Side-chain replacements in an antibody Fv against a gene transfer agent family protein

The starting design is an antibody Fv directed at a gene transfer agent family protein from Alphaproteobacteria. Every structure and effect on binding described here comes from computation, not experiment.

Target: MSDLPAFRFFFGDAERSFRLTPELVGELERLTSTGIGGFTRRFFQGDFRLADLHAVIRLGLIGGGEAPKEADALVSAYAVPRPVMEIFPLALGILEILMFGTVQDTAGGAEIPTVGNSEEPA

Starting design: VH: EVQLLESGGGLVQPGGSLRLSCAASGFQISKNTMSWVRQAPGKGLEWVSSILKFFGILYYADSVKGRFTISRDNSKNTLYLQMNSLRAEDTAVYYCARLDGASYVVTKNDDVWGQGTTVTVSS VL: QAVLTQPASLSASPGASASLTCTLRSGINVGWYPIYWYQQKPGSPPQYLLRYLSDSNKQQGSGVPSRFSGSKDASANAGILLISGLQSEDEADYYCMIEYNFSDVFGGGTKLTVL

Modelled complex:
Amino acid sequence: MSDLPAFRFFFGDAERSFRLTPELVGELERLTSTGIGGFTRRFFQGDFRLADLHAVIRLGLIGGGEAPKEADALVSAYAVPRPVMEIFPLALGILEILMFGTVQDTAGGAEIPTVGNSEEPA
Amino acid sequence: EVQLLESGGGLVQPGGSLRLSCAASGFQISKNTMSWVRQAPGKGLEWVSSILKFFGILYYADSVKGRFTISRDNSKNTLYLQMNSLRAEDTAVYYCARLDGASYVVTKNDDVWGQGTTVTVSS
Amino acid sequence: QAVLTQPASLSASPGASASLTCTLRSGINVGWYPIYWYQQKPGSPPQYLLRYLSDSNKQQGSGVPSRFSGSKDASANAGILLISGLQSEDEADYYCMIEYNFSDVFGGGTKLTVL
Repeated sequence: MSDLPAFRFFFGDAERSFRLTPELVGELERLTSTGIGGFTRRFFQGDFRLADLHAVIRLGLIGGGEAPKEADALVSAYAVPRPVMEIFPLALGILEILMFGTVQDTAGGAEIPTVGNSEEPA
Repeated sequence: EVQLLESGGGLVQPGGSLRLSCAASGFQISKNTMSWVRQAPGKGLEWVSSILKFFGILYYADSVKGRFTISRDNSKNTLYLQMNSLRAEDTAVYYCARLDGASYVVTKNDDVWGQGTTVTVSS
Repeated sequence: QAVLTQPASLSASPGASASLTCTLRSGINVGWYPIYWYQQKPGSPPQYLLRYLSDSNKQQGSGVPSRFSGSKDASANAGILLISGLQSEDEADYYCMIEYNFSDVFGGGTKLTVL
């Protein structure tokens, strides 16, 4: 299975890369005792624990190339002290790319192939 | 071509009900976040309600919670807004829109707006 | 305090540039939110222009001229819509939008006059 592309987001003092590899999804499921499908559904509904939010970001940093100790430090510095709704968009973006990818029209609605317009799905 | 076409607006007395419809073509509403946005005469845009693209999670503006219900019929590719207990301040043009407002992932899909349908709530 | 604040009006000359601002409430960091921009002409529905999260995460609307661009001013906590080479048909209302607290929140709109 190919790795999904990284999500780029300005976090703390720099733009950083976030990615949940299959191995890291397994770790997220272990940490949260929740399957990724149910976890993400509840997350999109706003039903998440603070630790879940931080775990998504931390594991995303690791998958984006940070060493685990550096990811812990970044979360402690730039996520833990911040209002929840400030860091929620970051976790949401990480989960969106995991669940739906970055193929531009897949997550938003696939075009039905037709003869005609080459613009937005027709 | 991608199109949204609203219908069901009209004149209604306070306390009455209306159901708005939005027929979509050129894409599947089940795979897109769909929204209702309204604009009172001479005023700006006000978001009313959304149904999310993947789990069908429903969101409502506080001003309409408990009175309005968003829904969709995927087999008809049609979005609905059931409006109950209407008030004078609900008077507006109601737009159906494909809005991807929470998406932080790069997509090709533009936001799309319908032409609007007018709801007038007066005695 | 409003989540998004836009100036009510702005005037600029044909051929000049207009910089339309969308300021987020104190405590909401503009860097974390895609800013969506819409144009609305009298009697017509809004039309999508573009969204901007960062230089590596942005999208121009289909058919929207490149003279429309998005950016952010972090020191002002604001999203910016830049319209260069202003034309008379750019006279319109302009709205910004973000998703905040599970809601889509619009700014109050800016009426751009091209004189």

Residues are numbered sequentially along each chain. In the heavy chain, Phe54, Phe55, Ile57 and Tyr59 of CDR-H2 cover a helical target surface around Phe44 and Phe100, while Tyr104 and Val105 of CDR-H3 lie along target Pro89 to Ile97. In the light chain, Trp32 of CDR-L1 rests among target Phe9, Phe11, Glu86, Ile87 and Leu90, and Tyr33 and Phe102 meet target Met85. This design is the first parent sequence.

Round 1. Heavy-chain Thr107→Ser and Asn109→Tyr are expected to reduce affinity greatly. In the parent's CDR-H3, Thr107 has no persistent target contact and Asn109 only grazes target Gln104 and Gly109. The variant cannot be placed reliably on the target, and such sparse contacts do not explain the loss.

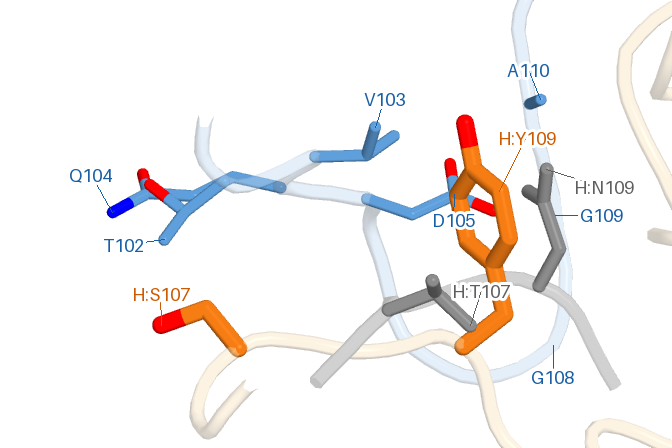
Heavy-chain Thr107→Ser and Asn109→Tyr near target Gln104 and Gly109, with old side chains gray, new ones orange and target residues blue. These views use one predicted model apiece and draw its polar contacts as dashes; a bond that most other predictions lack is treated as absent in the text.

Round 2. With heavy-chain Gly26→Ala and Lys53→Arg, the Fv is predicted to bind worse. Neither original residue, in CDR-H1 and CDR-H2 respectively, holds the target steadily, and the variant's placement is uncertain. An indirect effect on loop shape is possible.

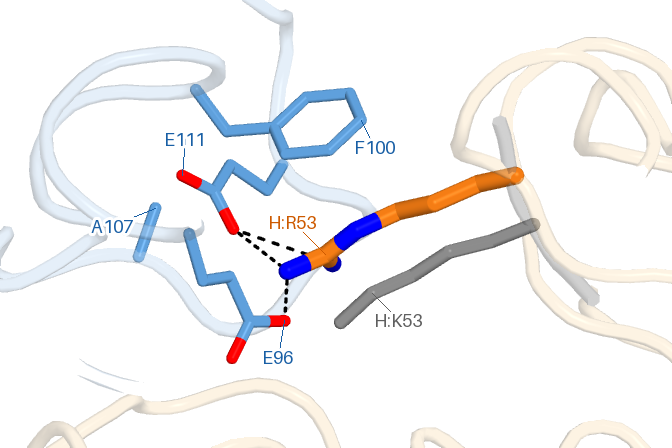
Heavy-chain Lys53→Arg with target Glu96, Phe100, Ala107 and Glu111.

Round 3. Heavy-chain Asn32→Leu and Ser103→Lys are expected to reduce affinity. Asn32 of CDR-H1 has no regular partner, while Ser103 of CDR-H3 brushes target Glu96. Lysine could in principle pair with that carboxylate, but no dependable structure emerges to show it, and the cause of the loss remains open.

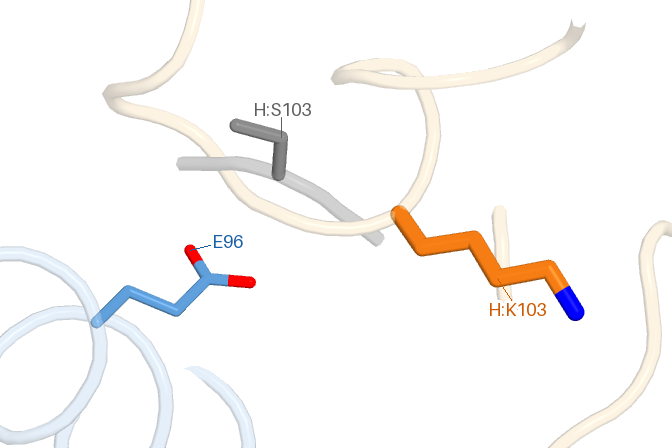
Heavy-chain Ser103→Lys, overlaid on the parent pose beside target Glu96.

Round 4. The variant carrying heavy-chain Ile57→Phe and Arg98→Pro is predicted to bind much worse. Ile57 fits against target Phe44 and Gln45, whereas Arg98, at the base of CDR-H3, makes no lasting contact. The new geometry is unresolved, but the ring may crowd the target helix, or proline may distort the loop's base.

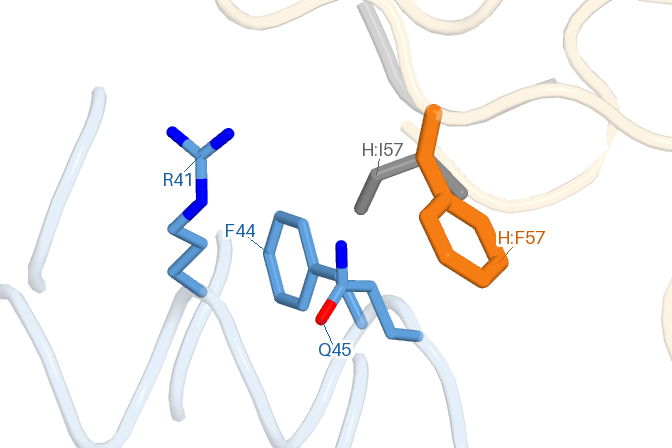
Heavy-chain Ile57→Phe on the parent pose, with target Arg41, Phe44 and Gln45.

Round 5. Heavy-chain Lys31→Met and Phe54→Gly are expected to reduce affinity. Lys31 of CDR-H1 merely skims target Ala107 to Gly109, but Phe54 leans on target Phe100. Glycine has no side chain to sustain that aromatic contact, a plausible cost, although the variant yields no trustworthy pose.

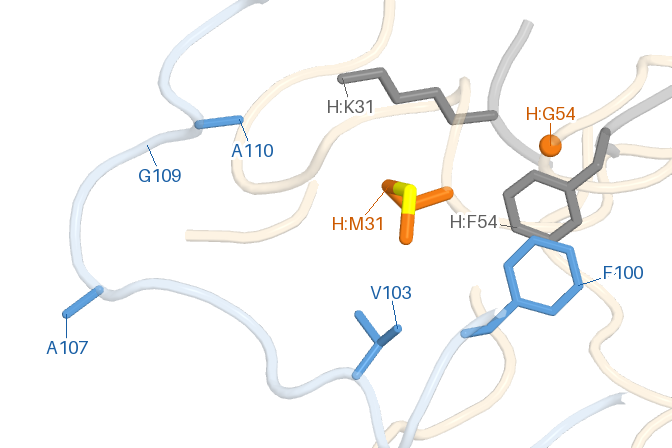
Heavy-chain Lys31→Met and Phe54→Gly near target Phe100, Ala107 and Gly109.

Round 6. Combining heavy-chain Phe55→Tyr with light-chain Asn29→Tyr is expected to reduce affinity sharply. Phe55 lies against target Thr40, Arg41 and Phe44, and Asn29 of CDR-L1 against target Glu86. An added hydroxyl at the first site or a bulky ring at the second may fit poorly, but the new contacts cannot be assigned.

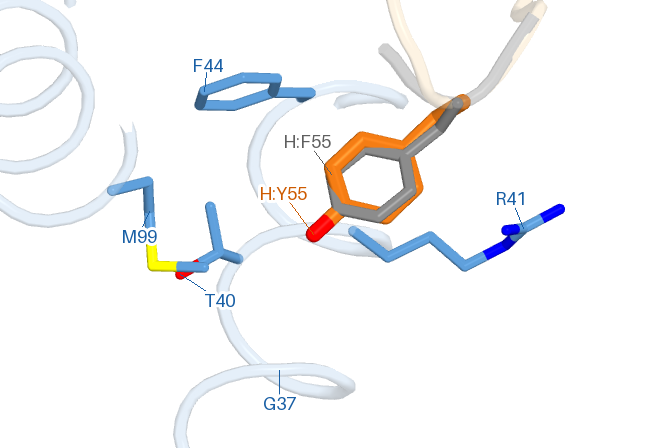
Heavy-chain Phe55→Tyr on the parent pose, with target Thr40, Arg41 and Phe44.

Round 7. With heavy-chain Ser103→Asp and Thr107→Ala plus light-chain Tyr33→Phe, the design is predicted to bind far worse. Tyr33 touches target Pro89 and hydrogen-bonds to the backbone of target Met85, and phenylalanine lacks the hydroxyl for that bond. Aspartate may also repel target Glu96, while Thr107 has no steady contact to lose. Without a reliable pose, both explanations remain inferences.

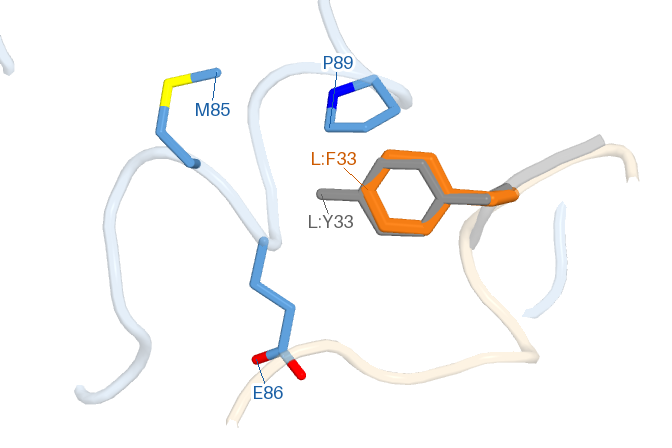
Light-chain Tyr33→Phe on the parent pose, with target Met85, Glu86 and Pro89.

Round 8. Heavy-chain Tyr104→Phe and Val106→Gln are expected to reduce affinity substantially. Tyr104 nestles among target Phe7, Pro89, Leu92 and Gly93, its backbone bonding to target Glu96, and Val106 just reaches target Thr102. The variant's position is unclear. Because the ring is retained, the missing hydroxyl or the polar glutamine may be responsible.

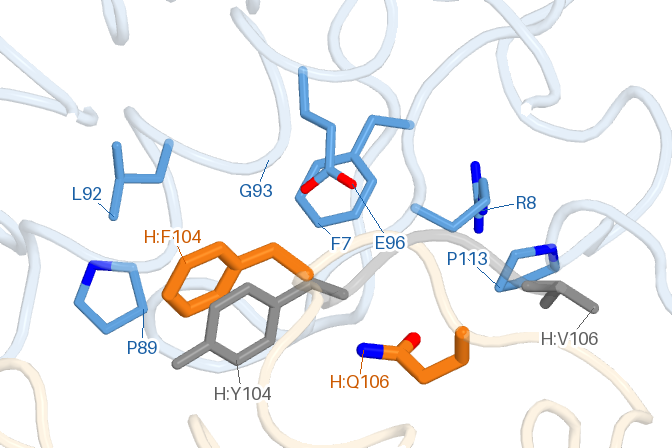
Heavy-chain Tyr104→Phe and Val106→Gln near target Phe7, Pro89, Leu92 and Glu96.

Round 9. After heavy-chain Phe55→Leu and Val105→Thr, the Fv is predicted to bind much worse. Leucine offers less surface to target Thr40, Arg41 and Phe44, and threonine brings a hydroxyl to where valine meets target Glu96, Ile97 and Thr102. Either could weaken nonpolar packing, though no settled structure is available.

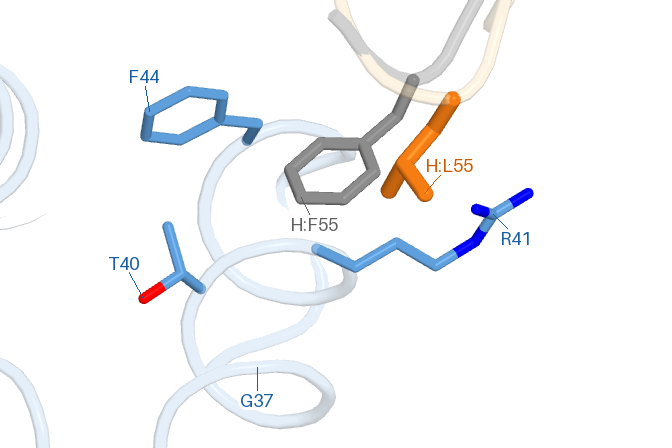
Heavy-chain Phe55→Leu on the parent pose, with target Thr40, Arg41 and Phe44.

Round 10. Heavy-chain Val106→Ala and Thr107→Leu, together with light-chain Phe102→Val, are expected to reduce affinity greatly. The heavy-chain positions scarcely engage the target, but Phe102 of CDR-L3 spans target Gly46, Met85 and Phe88. Valine may be too short for that patch, although the pose is uncertain and the replacements are not separated.

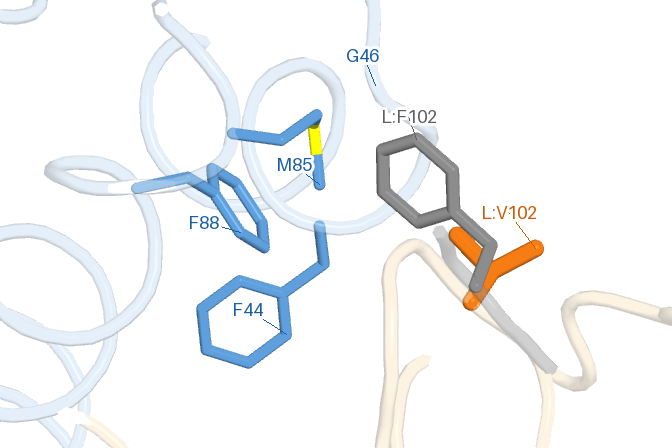
Light-chain Phe102→Val on the parent pose, with target Gly46, Met85 and Phe88.

Round 11. A variant with heavy-chain Ser103→Tyr and Tyr104→Thr is predicted to bind worse. Tyr103 reaches target Leu92, but Thr104 keeps only the backbone bond to target Glu96, surrendering the ring's packing. The Fv shifts, making contacts elsewhere with target Phe7, Arg41 and Gln45 and losing one with target Gln104. A tyrosine one position earlier apparently cannot do the same job.

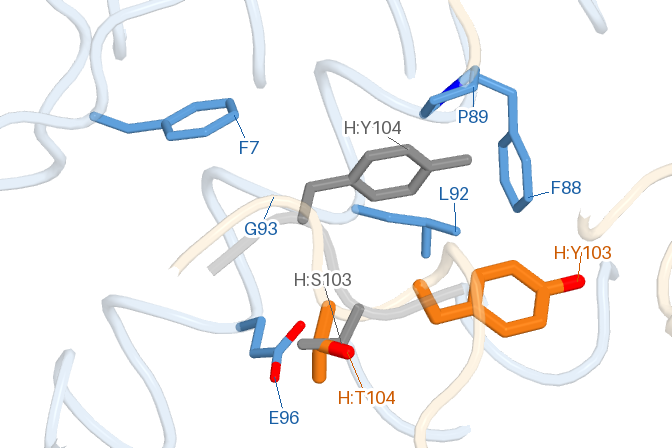
Heavy-chain Ser103→Tyr and Tyr104→Thr near target Pro89, Leu92 and Glu96.

Round 12. Heavy-chain Lys31→Phe and light-chain Gly31→His are expected to enhance affinity. Where glycine had no stable contact, the CDR-L1 histidine lies against target Phe9 and Phe10 and hydrogen-bonds to the latter's backbone. The new phenylalanine finds no steady partner, so histidine is the likelier contributor, though it is not tested alone. As the pose adjusts, heavy-chain Tyr104 gains target Phe9 and Leu90 but loses its bond to target Glu96. This variant becomes the parent sequence.

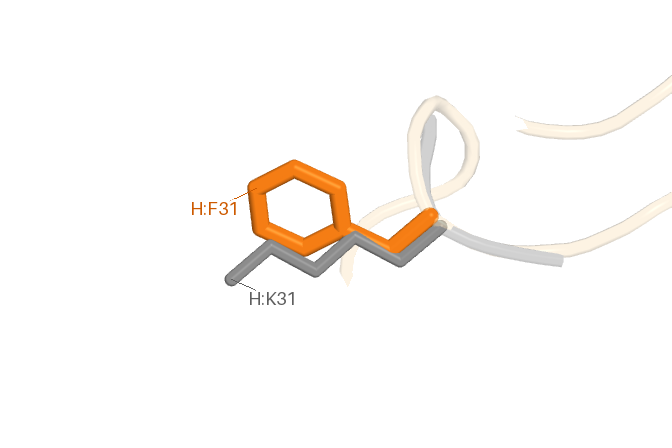
Heavy-chain Lys31→Phe, with the old binder overlaid on the new pose and no target residue close enough to draw.

Round 13. With heavy-chain Phe54→Tyr and Asn109→Glu, the design is predicted to bind far worse than the new parent. There, Phe54 contacts target Phe100 and Asn109 has no consistent partner. The variant cannot be positioned with confidence, so the contacts do not reveal whether the hydroxyl, the negative charge or their combination matters.

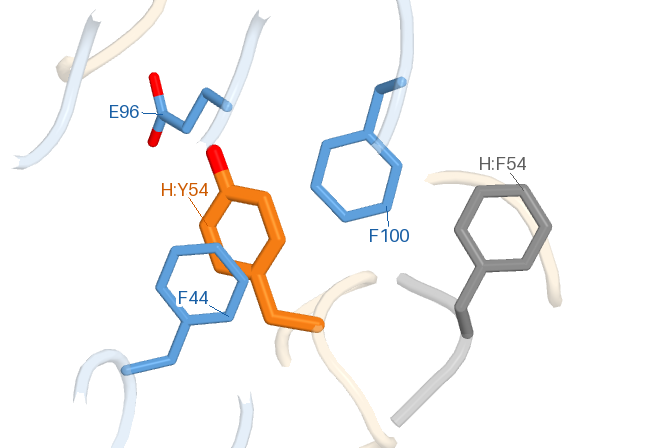
Heavy-chain Phe54→Tyr on the parent pose, with target Phe44, Glu96 and Phe100.

Round 14. Heavy-chain Asp110→Met and light-chain Ser56→Lys are expected to reduce affinity sharply. Ser56 of CDR-L2 hydrogen-bonds to target Glu15, while Asp110 makes no regular target contact. Lysine may be too long despite its complementary charge, or the aspartate may support CDR-H3. No reliable structure distinguishes these possibilities.

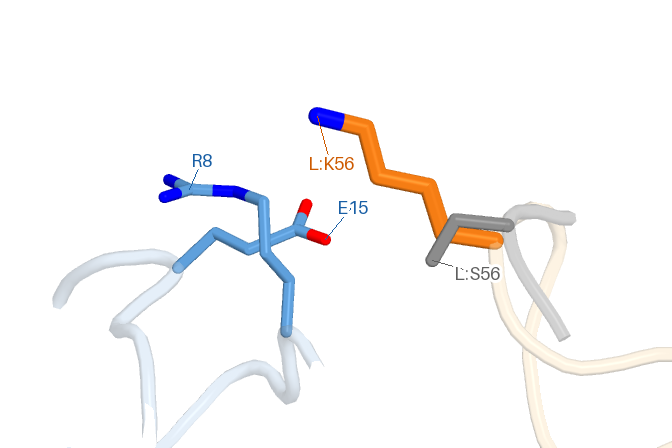
Light-chain Ser56→Lys on the parent pose, with target Arg8 and Glu15.

Round 15. Heavy-chain Tyr104→Leu and Val106→Pro give a variant predicted to bind worse. In a shifted pose, leucine retains target Phe7, Phe9, Pro89 and Leu90 but loses Gly93. Proline meets target Phe7, whereas valine only grazed target Val103. Leucine may fill the site less well than a flat ring, or proline may constrain the loop unfavorably.

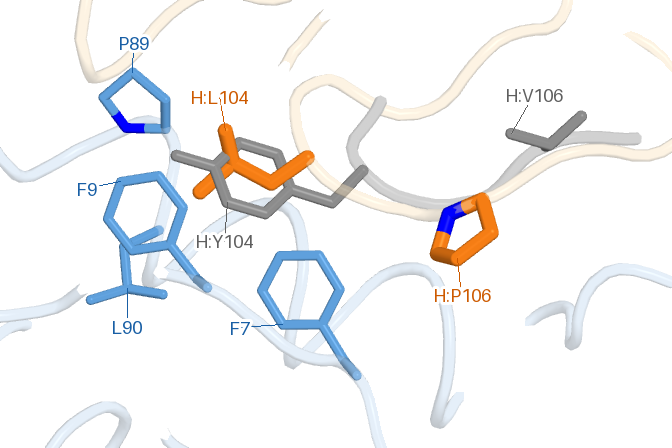
Heavy-chain Tyr104→Leu and Val106→Pro, with the old binder on the new pose, near target Phe7, Phe9, Pro89 and Leu90.

Round 16. Heavy-chain Val106→Leu and light-chain Lys58→Tyr are expected to leave affinity essentially unchanged. Leucine trades a glancing contact with target Val103 for one with Thr102, and neither residue at the CDR-L2 position engages the target steadily. The pose moves, returning heavy-chain Phe55 to target Thr40. These peripheral replacements seem tolerated, but the parent sequence is retained.

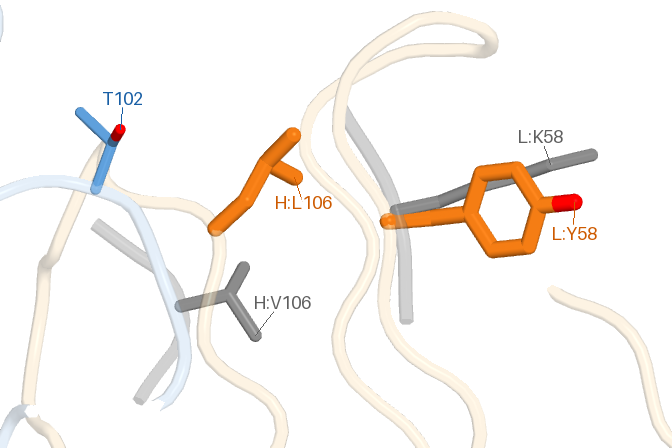
Heavy-chain Val106→Leu and light-chain Lys58→Tyr, with the old binder on the new pose and target Thr102 shown.

Round 17. Heavy-chain Phe54→Tyr with light-chain Trp32→Tyr and Glu99→Trp is expected to enhance affinity greatly. Tyr54 keeps target Phe100, adds Phe44 and hydrogen-bonds to target Glu96 and Gln104. Tyr32 preserves most of tryptophan's packing, exchanges target Phe9 for Phe10 and bonds to the backbone of target Gly12. Trp99 of CDR-L3 rests on target Leu92, which glutamate hardly reached. In the altered pose, heavy-chain Lys53 leaves target Phe100 to bond with Gln104, and heavy-chain Tyr104 gives up target Phe7 but recovers its bond to Glu96. No single replacement can take the credit, but the contrast with round 13 suggests that Tyr54 suits this site in some combinations. All three are carried forward.

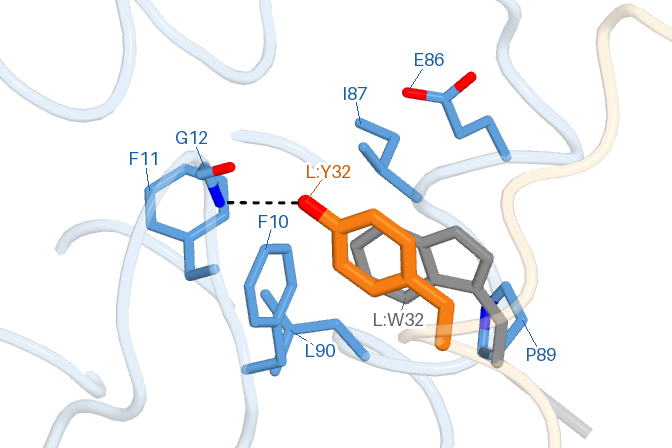
Light-chain Trp32→Tyr among target Phe10, Phe11, Gly12, Glu86, Ile87 and Leu90.

The best design overall combines the replacements of rounds 12 and 17: heavy-chain Phe31 and Tyr54 with light-chain His31, Tyr32 and Trp99. It is predicted to bind far better than the starting design.

Final design: VH: EVQLLESGGGLVQPGGSLRLSCAASGFQISFNTMSWVRQAPGKGLEWVSSILKYFGILYYADSVKGRFTISRDNSKNTLYLQMNSLRAEDTAVYYCARLDGASYVVTKNDDVWGQGTTVTVSS VL: QAVLTQPASLSASPGASASLTCTLRSGINVHYYPIYWYQQKPGSPPQYLLRYLSDSNKQQGSGVPSRFSGSKDASANAGILLISGLQSEDEADYYCMIWYNFSDVFGGGTKLTVL

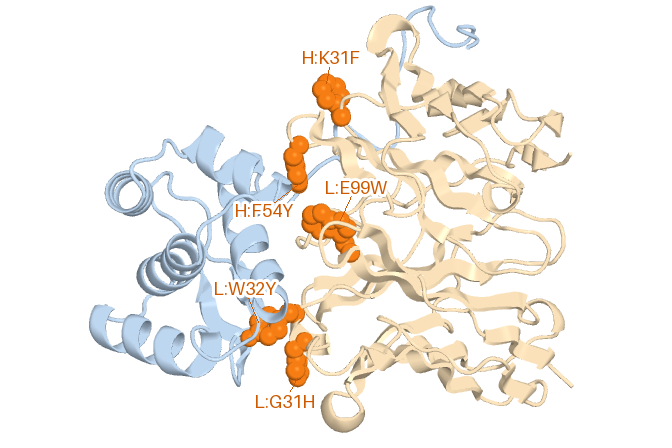
The final complex, with the target pale blue, the binder pale orange and side chains that differ from the start as orange spheres.

For this target, the predictions favor aromatic side chains that cover nonpolar patches and hydrogen-bond at their edges. In the heavy chain, Tyr54 and Phe55, supported by Ile57 and Tyr59, cover the region of target Phe44 and Phe100, while Tyr104 and nonpolar Val105 follow the target helix from Pro89 to Ile97. In the light chain, the polar rings of His31, Tyr32 and Tyr33 engage target Phe10 to Gly12 and Met85 to Leu90. The large rings of light-chain Trp99 and Phe102 suit target Leu92 and Phe88, respectively.

The predictions disfavor variants that shrink heavy-chain positions 54, 55 or 104 or light-chain position 102, or that strip the hydroxyl from heavy-chain Tyr104 or light-chain Tyr33. They also disfavor those that put a charged residue in place of heavy-chain Ser103 or light-chain Ser56, which start beside target glutamates. Because every replacement is made alongside others, these preferences are firmer for the combinations than for any one residue.